# Minibinder substitutions against a nuclear transport factor 2 family protein

A cysteine at the very end of the chain marked the binding site on this bacterial nuclear transport factor 2 family protein. Around it lay largely hydrophobic strands and loops, bordered by charged side chains. All structures and binding outcomes described here came from computation, with no experimental measurement behind them.

Target sequence: MTVLFDDRSDDELLLIFEPMMENCLAGSNEIDHARHVRDFTDRLRNIVTRENLESQCADYQPRLGRFGKREFVCLFRRESSVAVVWRQFFTNSEDEFVNQANFVLVDGRVLIDHCLVC

Starting minibinder, 65 residues: MERKYAILVIFRFPSGRKDFRLYIVKESEIKNMTKRDIFEFYRKLLAKEGLTVLRVMVFRLEELF

Co-folded model of the target and the binder:
Amino acid sequence: MTVLFDDRSDDELLLIFEPMMENCLAGSNEIDHARHVRDFTDRLRNIVTRENLESQCADYQPRLGRFGKREFVCLFRRESSVAVVWRQFFTNSEDEFVNQANFVLVDGRVLIDHCLVC
Amino acid sequence: MERKYAILVIFRFPSGRKDFRLYIVKESEIKNMTKRDIFEFYRKLLAKEGLTVLRVMVFRLEELF
């Protein structure tokens, strides 16, 4: 389970994780549920339904705009997962937000098992 | 109505492994605190559990999944 993560440096892992997060946020920006949850585990897909995503987008987009830049903060290696934290910006706000995600390996595939911008 | 913030606390276990916690606070709880005040508060809090605080960062709170 952890061999893929243990054999790679932080930078090598980020090369895998960065496009996954970029895709996830693009899905939210476009209100495209299939794109948003593309790399989610089944557990997370059951939580983040189309209705849930649409409700969140209807609330945050008028207030904050779209997800913009991410700036890497830290990567945390856990027993069976890797967590990453980014500083997250939105297009219509000067405030800094935290974006956190947890990555797991399921049947040889890297998936997102938790994500939260707060 | 009151703005909330997420306090990101990055810490180290005695083993050397790093991890983080997020604490949700109201603006009124921190508006009179300097960055040093906030760091010392969490340093003392986590020290009770044997954890060493490495970094404390303040972010505005949104709850998006």

The binder met the target with three strands and a C-terminal loop. Each step made substitutions in the incumbent, the best design up to that point, and was judged against it.

## Step 1: D19Y+L64T

D19Y+L64T was predicted to be strongly deleterious. Binder D19, in strand 2, had formed a salt bridge with target R78, while binder L64, in the terminal loop, had rested against target Y60, F67 and F90. The variant could not be placed reliably. Losing either the charge or the hydrophobic bulk could have been responsible.

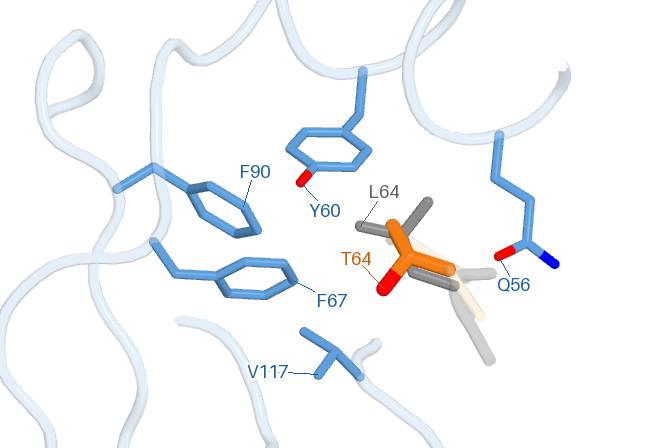
L64T near target Q56, Y60, F67 and F90, with the old side chain gray, the new one orange and target residues blue. Here and below, any dashes link polar atoms that lie close in one sampled model; the text follows the consensus of the predictions, so the two can differ.

## Step 2: E63N

E63N was predicted to be neutral, so the starting design remained the incumbent. In the binder's terminal loop, glutamate had only grazed target L116 and V117, and asparagine likewise grazed V117 and C118. With so little contact, the charge apparently mattered little.

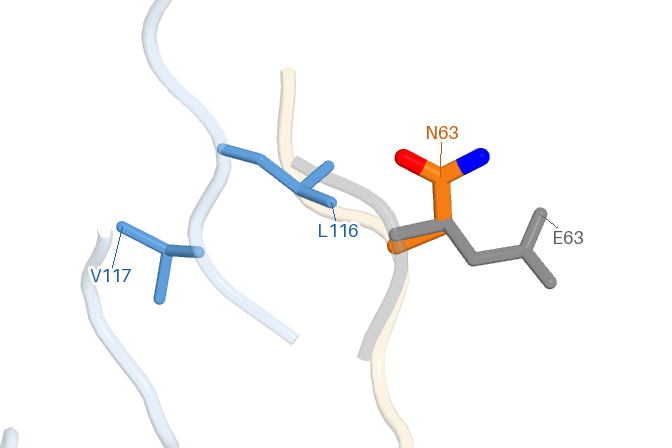
E63N beside target L116 and V117.

## Step 3: E63N+F65N

With E63N+F65N the modelled interaction got stronger, and the pair was carried forward. Binder F65 had leaned on target L116. N65 kept the backbone hydrogen bonds to target H36 and Q56, lay against V48 and added a hydrogen bond to Q56, while binder N63 bonded to the backbone of target V117. Since E63N alone had been neutral, the polar amide at 65 was the likelier source of the gain, though the two may have cooperated.

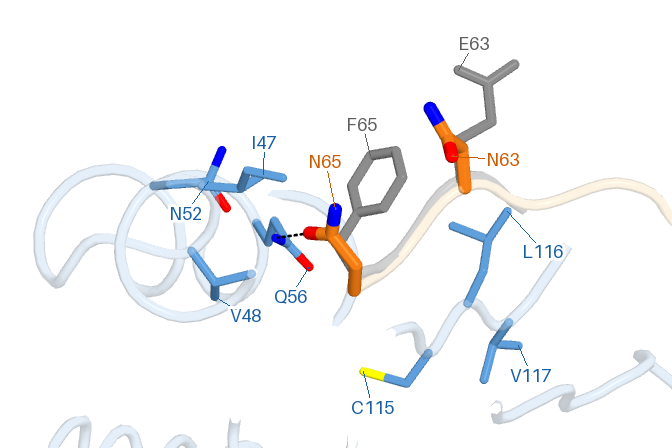
F65N and E63N among target V48, Q56, L116 and V117.

## Step 4: F20G

F20G was predicted to be beneficial and joined the incumbent. In binder strand 2, phenylalanine had covered target F76, V85 and Q100. Glycine instead made a backbone hydrogen bond to target R78, while binder A6 reached target V98, binder L8 reached target V85, and binder R3 paired with target D95. Removing the ring may have let the neighbouring strand settle closer.

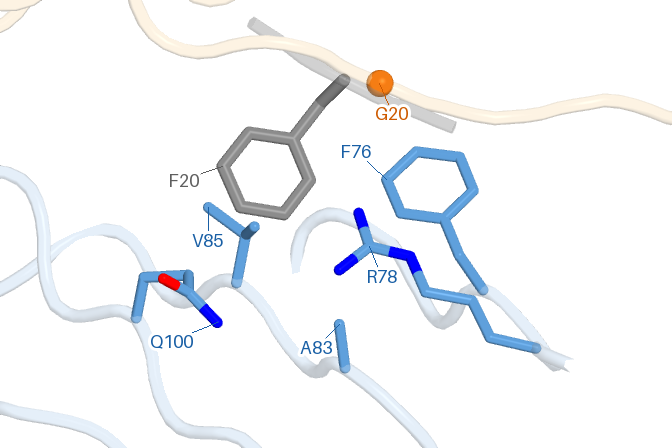
F20G with target F76, R78, V85 and Q100.

## Step 5: L61V

The modelled interaction got much weaker with L61V. Leucine, at the start of the binder's terminal loop, had only brushed target F97, V98, V117 and C118. Valine sat against C118, but binder R3, A6 and L8 lost the contacts gained in step 4. A side chain branched so near the backbone may have shifted the binder's seating.

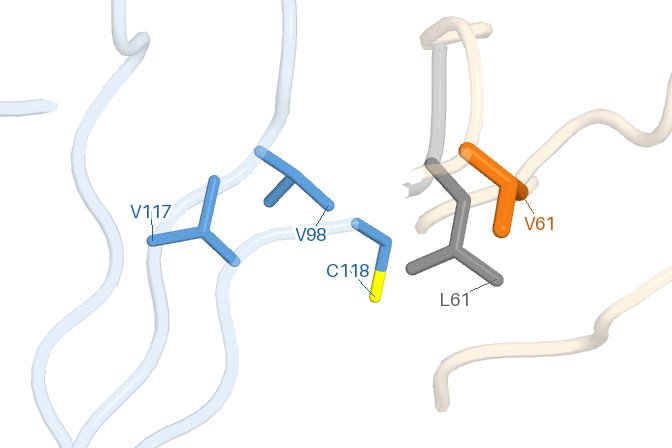
L61V next to target V98, V117 and C118.

## Step 6: R60Q

R60Q made the modelled interaction far weaker. Binder R60, in strand 3, had lain against target D95 and F97, formed a salt bridge with D95 and made backbone hydrogen bonds with E96 and V98. Glutamine kept the packing and the E96 bond but lost the salt bridge and the V98 bond. Arginine thus seemed to support strand pairing, despite the like charge of target R63 nearby.

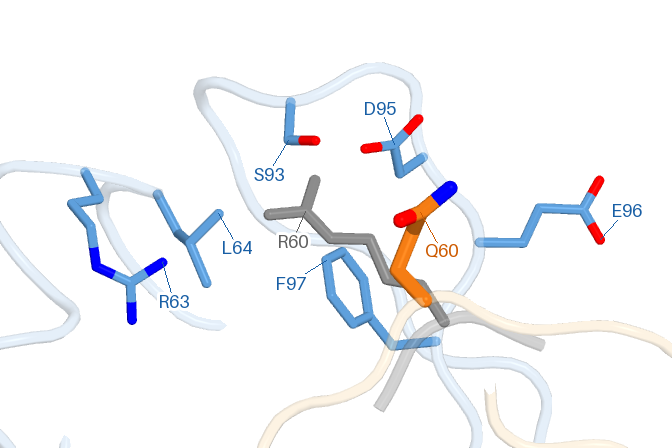
R60Q facing target R63, D95, E96 and F97.

## Step 7: D19R+L61Y

The prediction for D19R+L61Y was strongly deleterious. Binder D19 had touched target F76 and paired with R78, so arginine there plausibly turned attraction into repulsion. Tyrosine also enlarged the lightly engaged binder position 61. No dependable complex emerged, and this step alone could not apportion the loss.

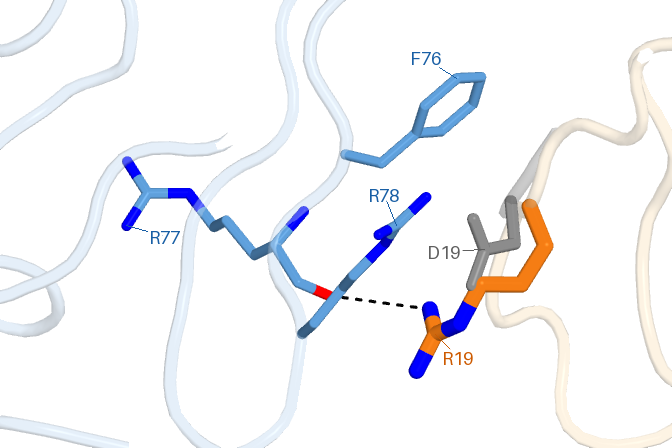
D19R alongside target F76, R77 and R78.

## Step 8: E62W+N65M

With E62W+N65M the modelled interaction got far weaker. Binder E62, in the terminal loop, had formed a salt bridge with target R63 and rested on target L64 and F97. Tryptophan removed that charge, and methionine removed the amide suited to target Q56. Either could have mattered, but the variant's placement was too uncertain to tell.

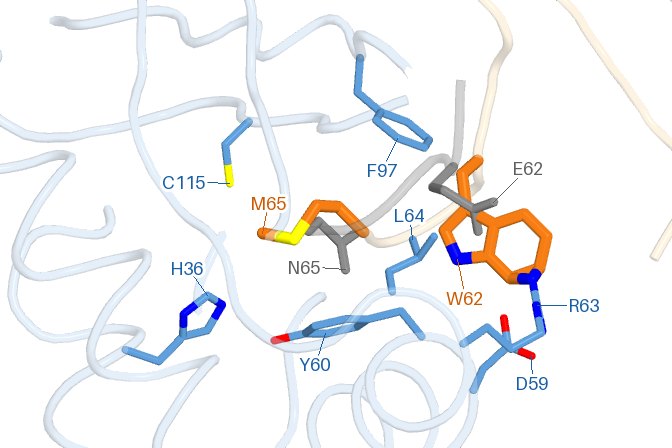
N65M and E62W amid target H36, D59, R63, L64 and F97.

## Step 9: D19L

D19L was predicted to be highly deleterious. Leucine might have suited the ring of target F76, but it could not replace the salt bridge to target R78, and no trustworthy binding geometry was found. This single substitution suggested that the binder needed the carboxylate at 19.

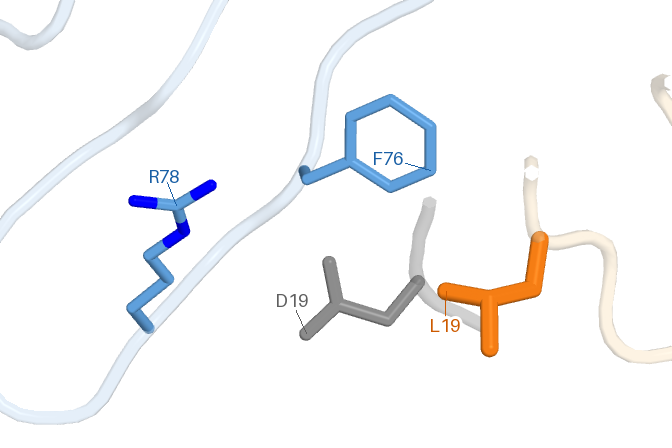
D19L beside target F76 and R78.

## Step 10: N65A

N65A left the modelled interaction much weaker. The binder's terminal asparagine had engaged target H36, V48 and Q56, whereas the alanine variant had no well-defined position on the target. Alanine retained the same backbone groups, so the loss pointed to the side chain, with its hydrogen bond to Q56 and its fit against V48.

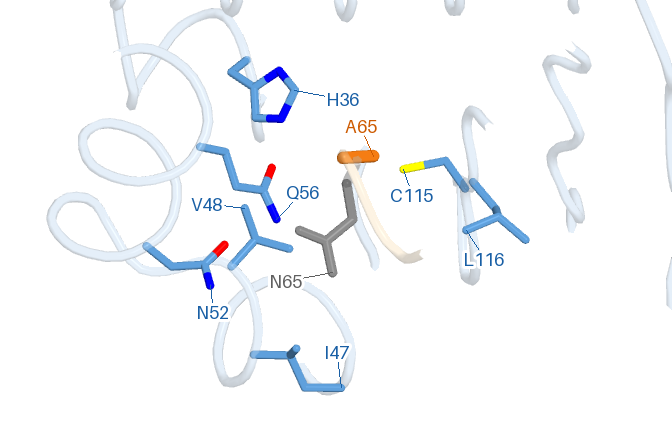
N65A surrounded by target H36, V48, N52 and Q56.

## Step 11: R60L+N63V

R60L+N63V was predicted to be deleterious. Binder L60 still lay against target D95 and F97 but lacked the D95 salt bridge and the backbone bond to target V98. Binder V63 pressed on target L116, which asparagine had only skimmed. That hydrophobic contact may have softened the loss, though the two effects were not separated.

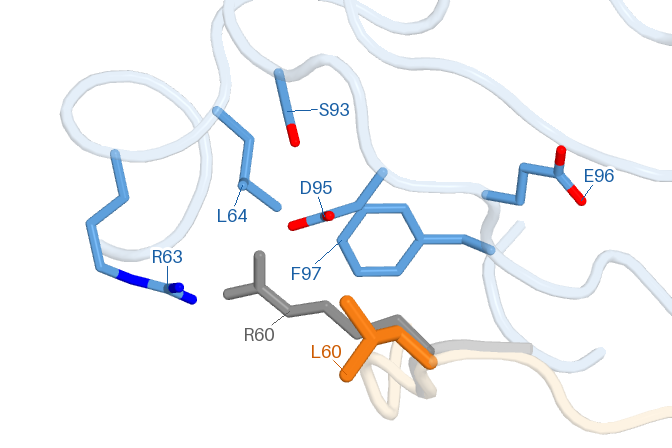
R60L near target R63, D95, E96 and F97.

## Step 12: R60L+N65T

The modelled interaction got far weaker under R60L+N65T. Leucine again removed the binder's charge facing target D95, and threonine, though polar, may have been too short to reach target Q56 as asparagine had. No reliable complex was available to check either idea.

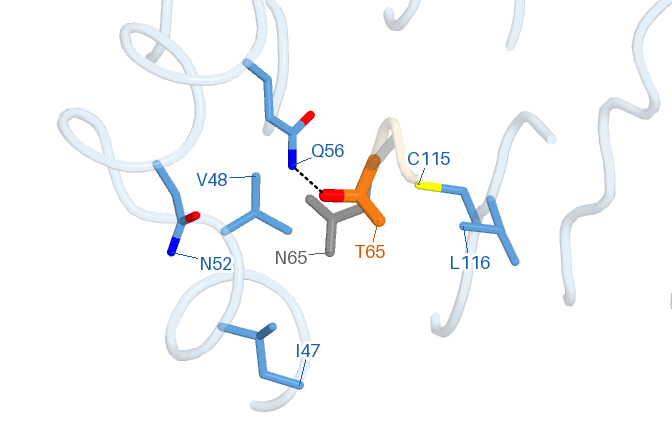
N65T with target V48, N52, Q56 and L116.

## Step 13: R60K

R60K was predicted to be strongly deleterious. Lysine preserved the salt bridge with target D95 and the packing against D95 and F97, yet the backbone bond to target V98 disappeared. Binder R3 and A6 also lost their contacts with target D95 and V98, respectively. Positive charge alone appeared insufficient, and arginine's longer reach or flat guanidinium group may have mattered too.

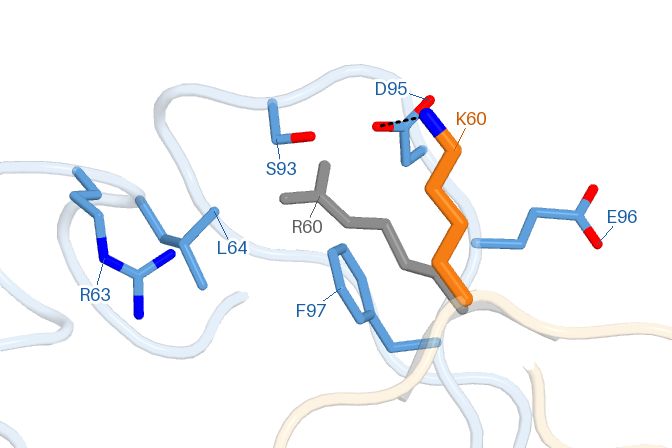
R60K facing target S93, D95, E96 and F97.

## Step 14: R60D

With R60D the modelled interaction got much weaker. A short, negative side chain replaced the arginine that had paired with target D95, and the binder could no longer be positioned with confidence. Repulsion from D95 was a plausible addition to the cost of losing arginine.

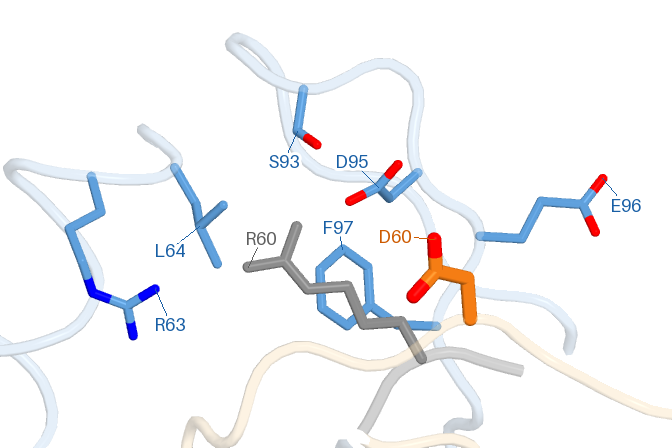
R60D close to target R63, D95, E96 and F97.

## Step 15: R17S+G20F

The prediction for R17S+G20F was deleterious. Binder R17, in strand 2, had lightly touched target R77, and serine made no lasting contact. The restored binder F20 again covered target F76, V85 and Q100, while binder R3, A6 and L8 lost their contacts. This mirrored step 4 and implicated the ring, although R17S could have contributed.

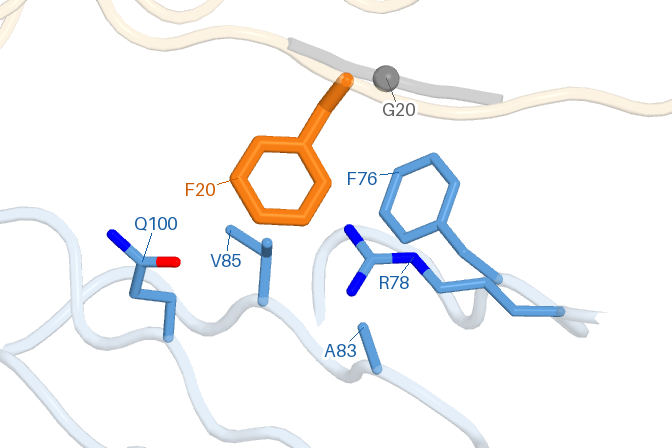
G20F among target F76, R78, V85 and Q100.

## Step 16: R60E+L64K

R60E+L64K made the modelled interaction far weaker. Glutamate put a negative charge at the binder position facing target D95. Lysine put a positive one where binder L64 had nestled among target Q56, Y60, F67 and F90. Both looked chemically unfavorable, but no credible binding arrangement was obtained and neither could be singled out.

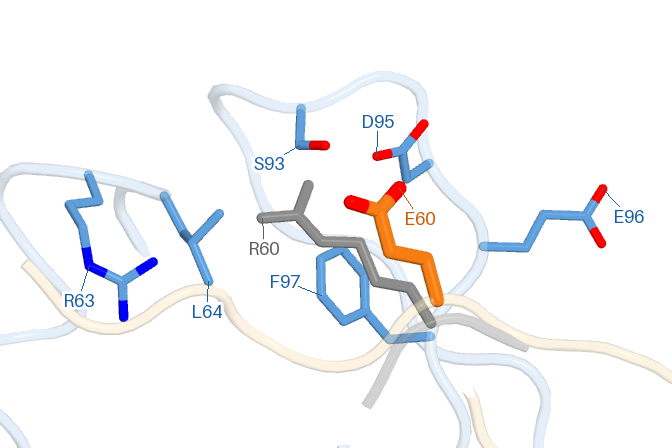
R60E, laid onto the earlier design's pose, with target R63, D95, E96 and F97.

## Step 17: L61Y

L61Y was predicted to be beneficial and entered the incumbent. Where leucine had made only glancing contacts, binder Y61 lay against target L116. Binder L64 gained a backbone hydrogen bond to target Q56 and contact with V117, while leaving F90. Binder L8 lost target V85, and binder G20 lost its bond to target R78.

The long aromatic side chain may have seated the terminal loop in a way that valine could not. The result also suggested that D19R had driven the loss in step 7.

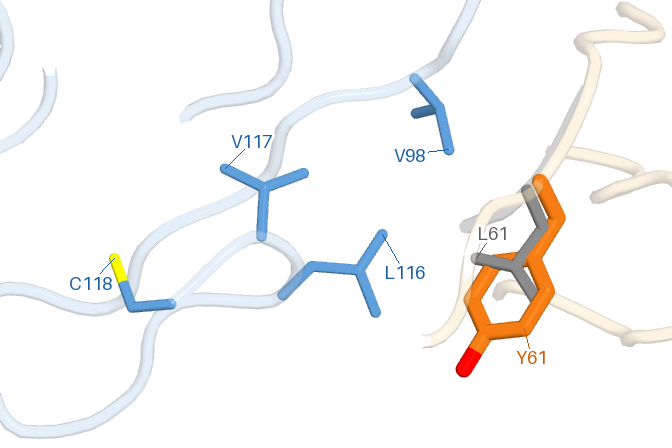
L61Y next to target V98, L116, V117 and C118.

## F20G+L61Y+E63N+F65N

The best design overall carried F20G+L61Y+E63N+F65N. Its modelled interaction was far stronger than that of the starting design, and its interface was predicted with confidence.

Final sequence: MERKYAILVIFRFPSGRKDGRLYIVKESEIKNMTKRDIFEFYRKLLAKEGLTVLRVMVFRYENLN

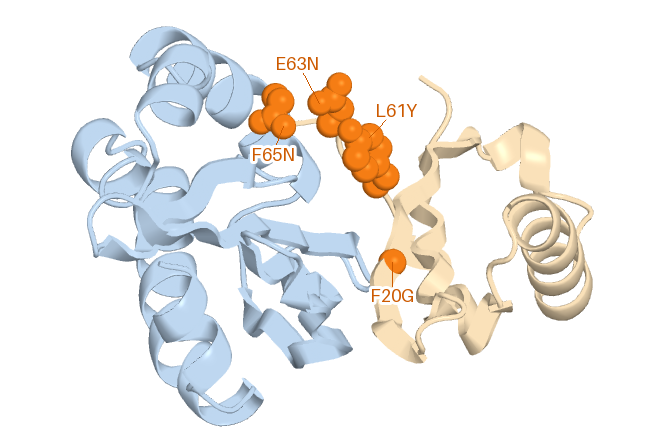
The whole final complex, with the target pale blue, the binder pale orange and the side chains that differ from the start as orange spheres.

## What the predictions favored for this target

The predictions favored a binder strand paired with the backbone of target E96 and V98, with arginine at binder position 60 facing target D95. Every variant that replaced this arginine fared worse, even with lysine. They also favored aspartate at binder 19, opposite target R78. Binder E62 paired with target R63, and binder L64 lay against target Y60 and F67, but the case for an acid at 62 and a hydrophobic residue at 64 rested on double substitutions alone.

Elsewhere on the binder, the preferred residues were glycine at 20, tyrosine at 61 and asparagine at 65. N65 was not among the main contacts of the final model, so its structural role remained less certain. Position 63 accepted glutamate or asparagine. Binder A6, I10, L22, M57 and F59 supplied hydrophobic packing and R3 a salt bridge, though none was varied.

The predictions argued against removing or reversing the binder's charges at 19 and 60, and against valine at 61 or alanine at 65. They also disfavored phenylalanine at 20, whose own packing appeared to come at the expense of contacts elsewhere.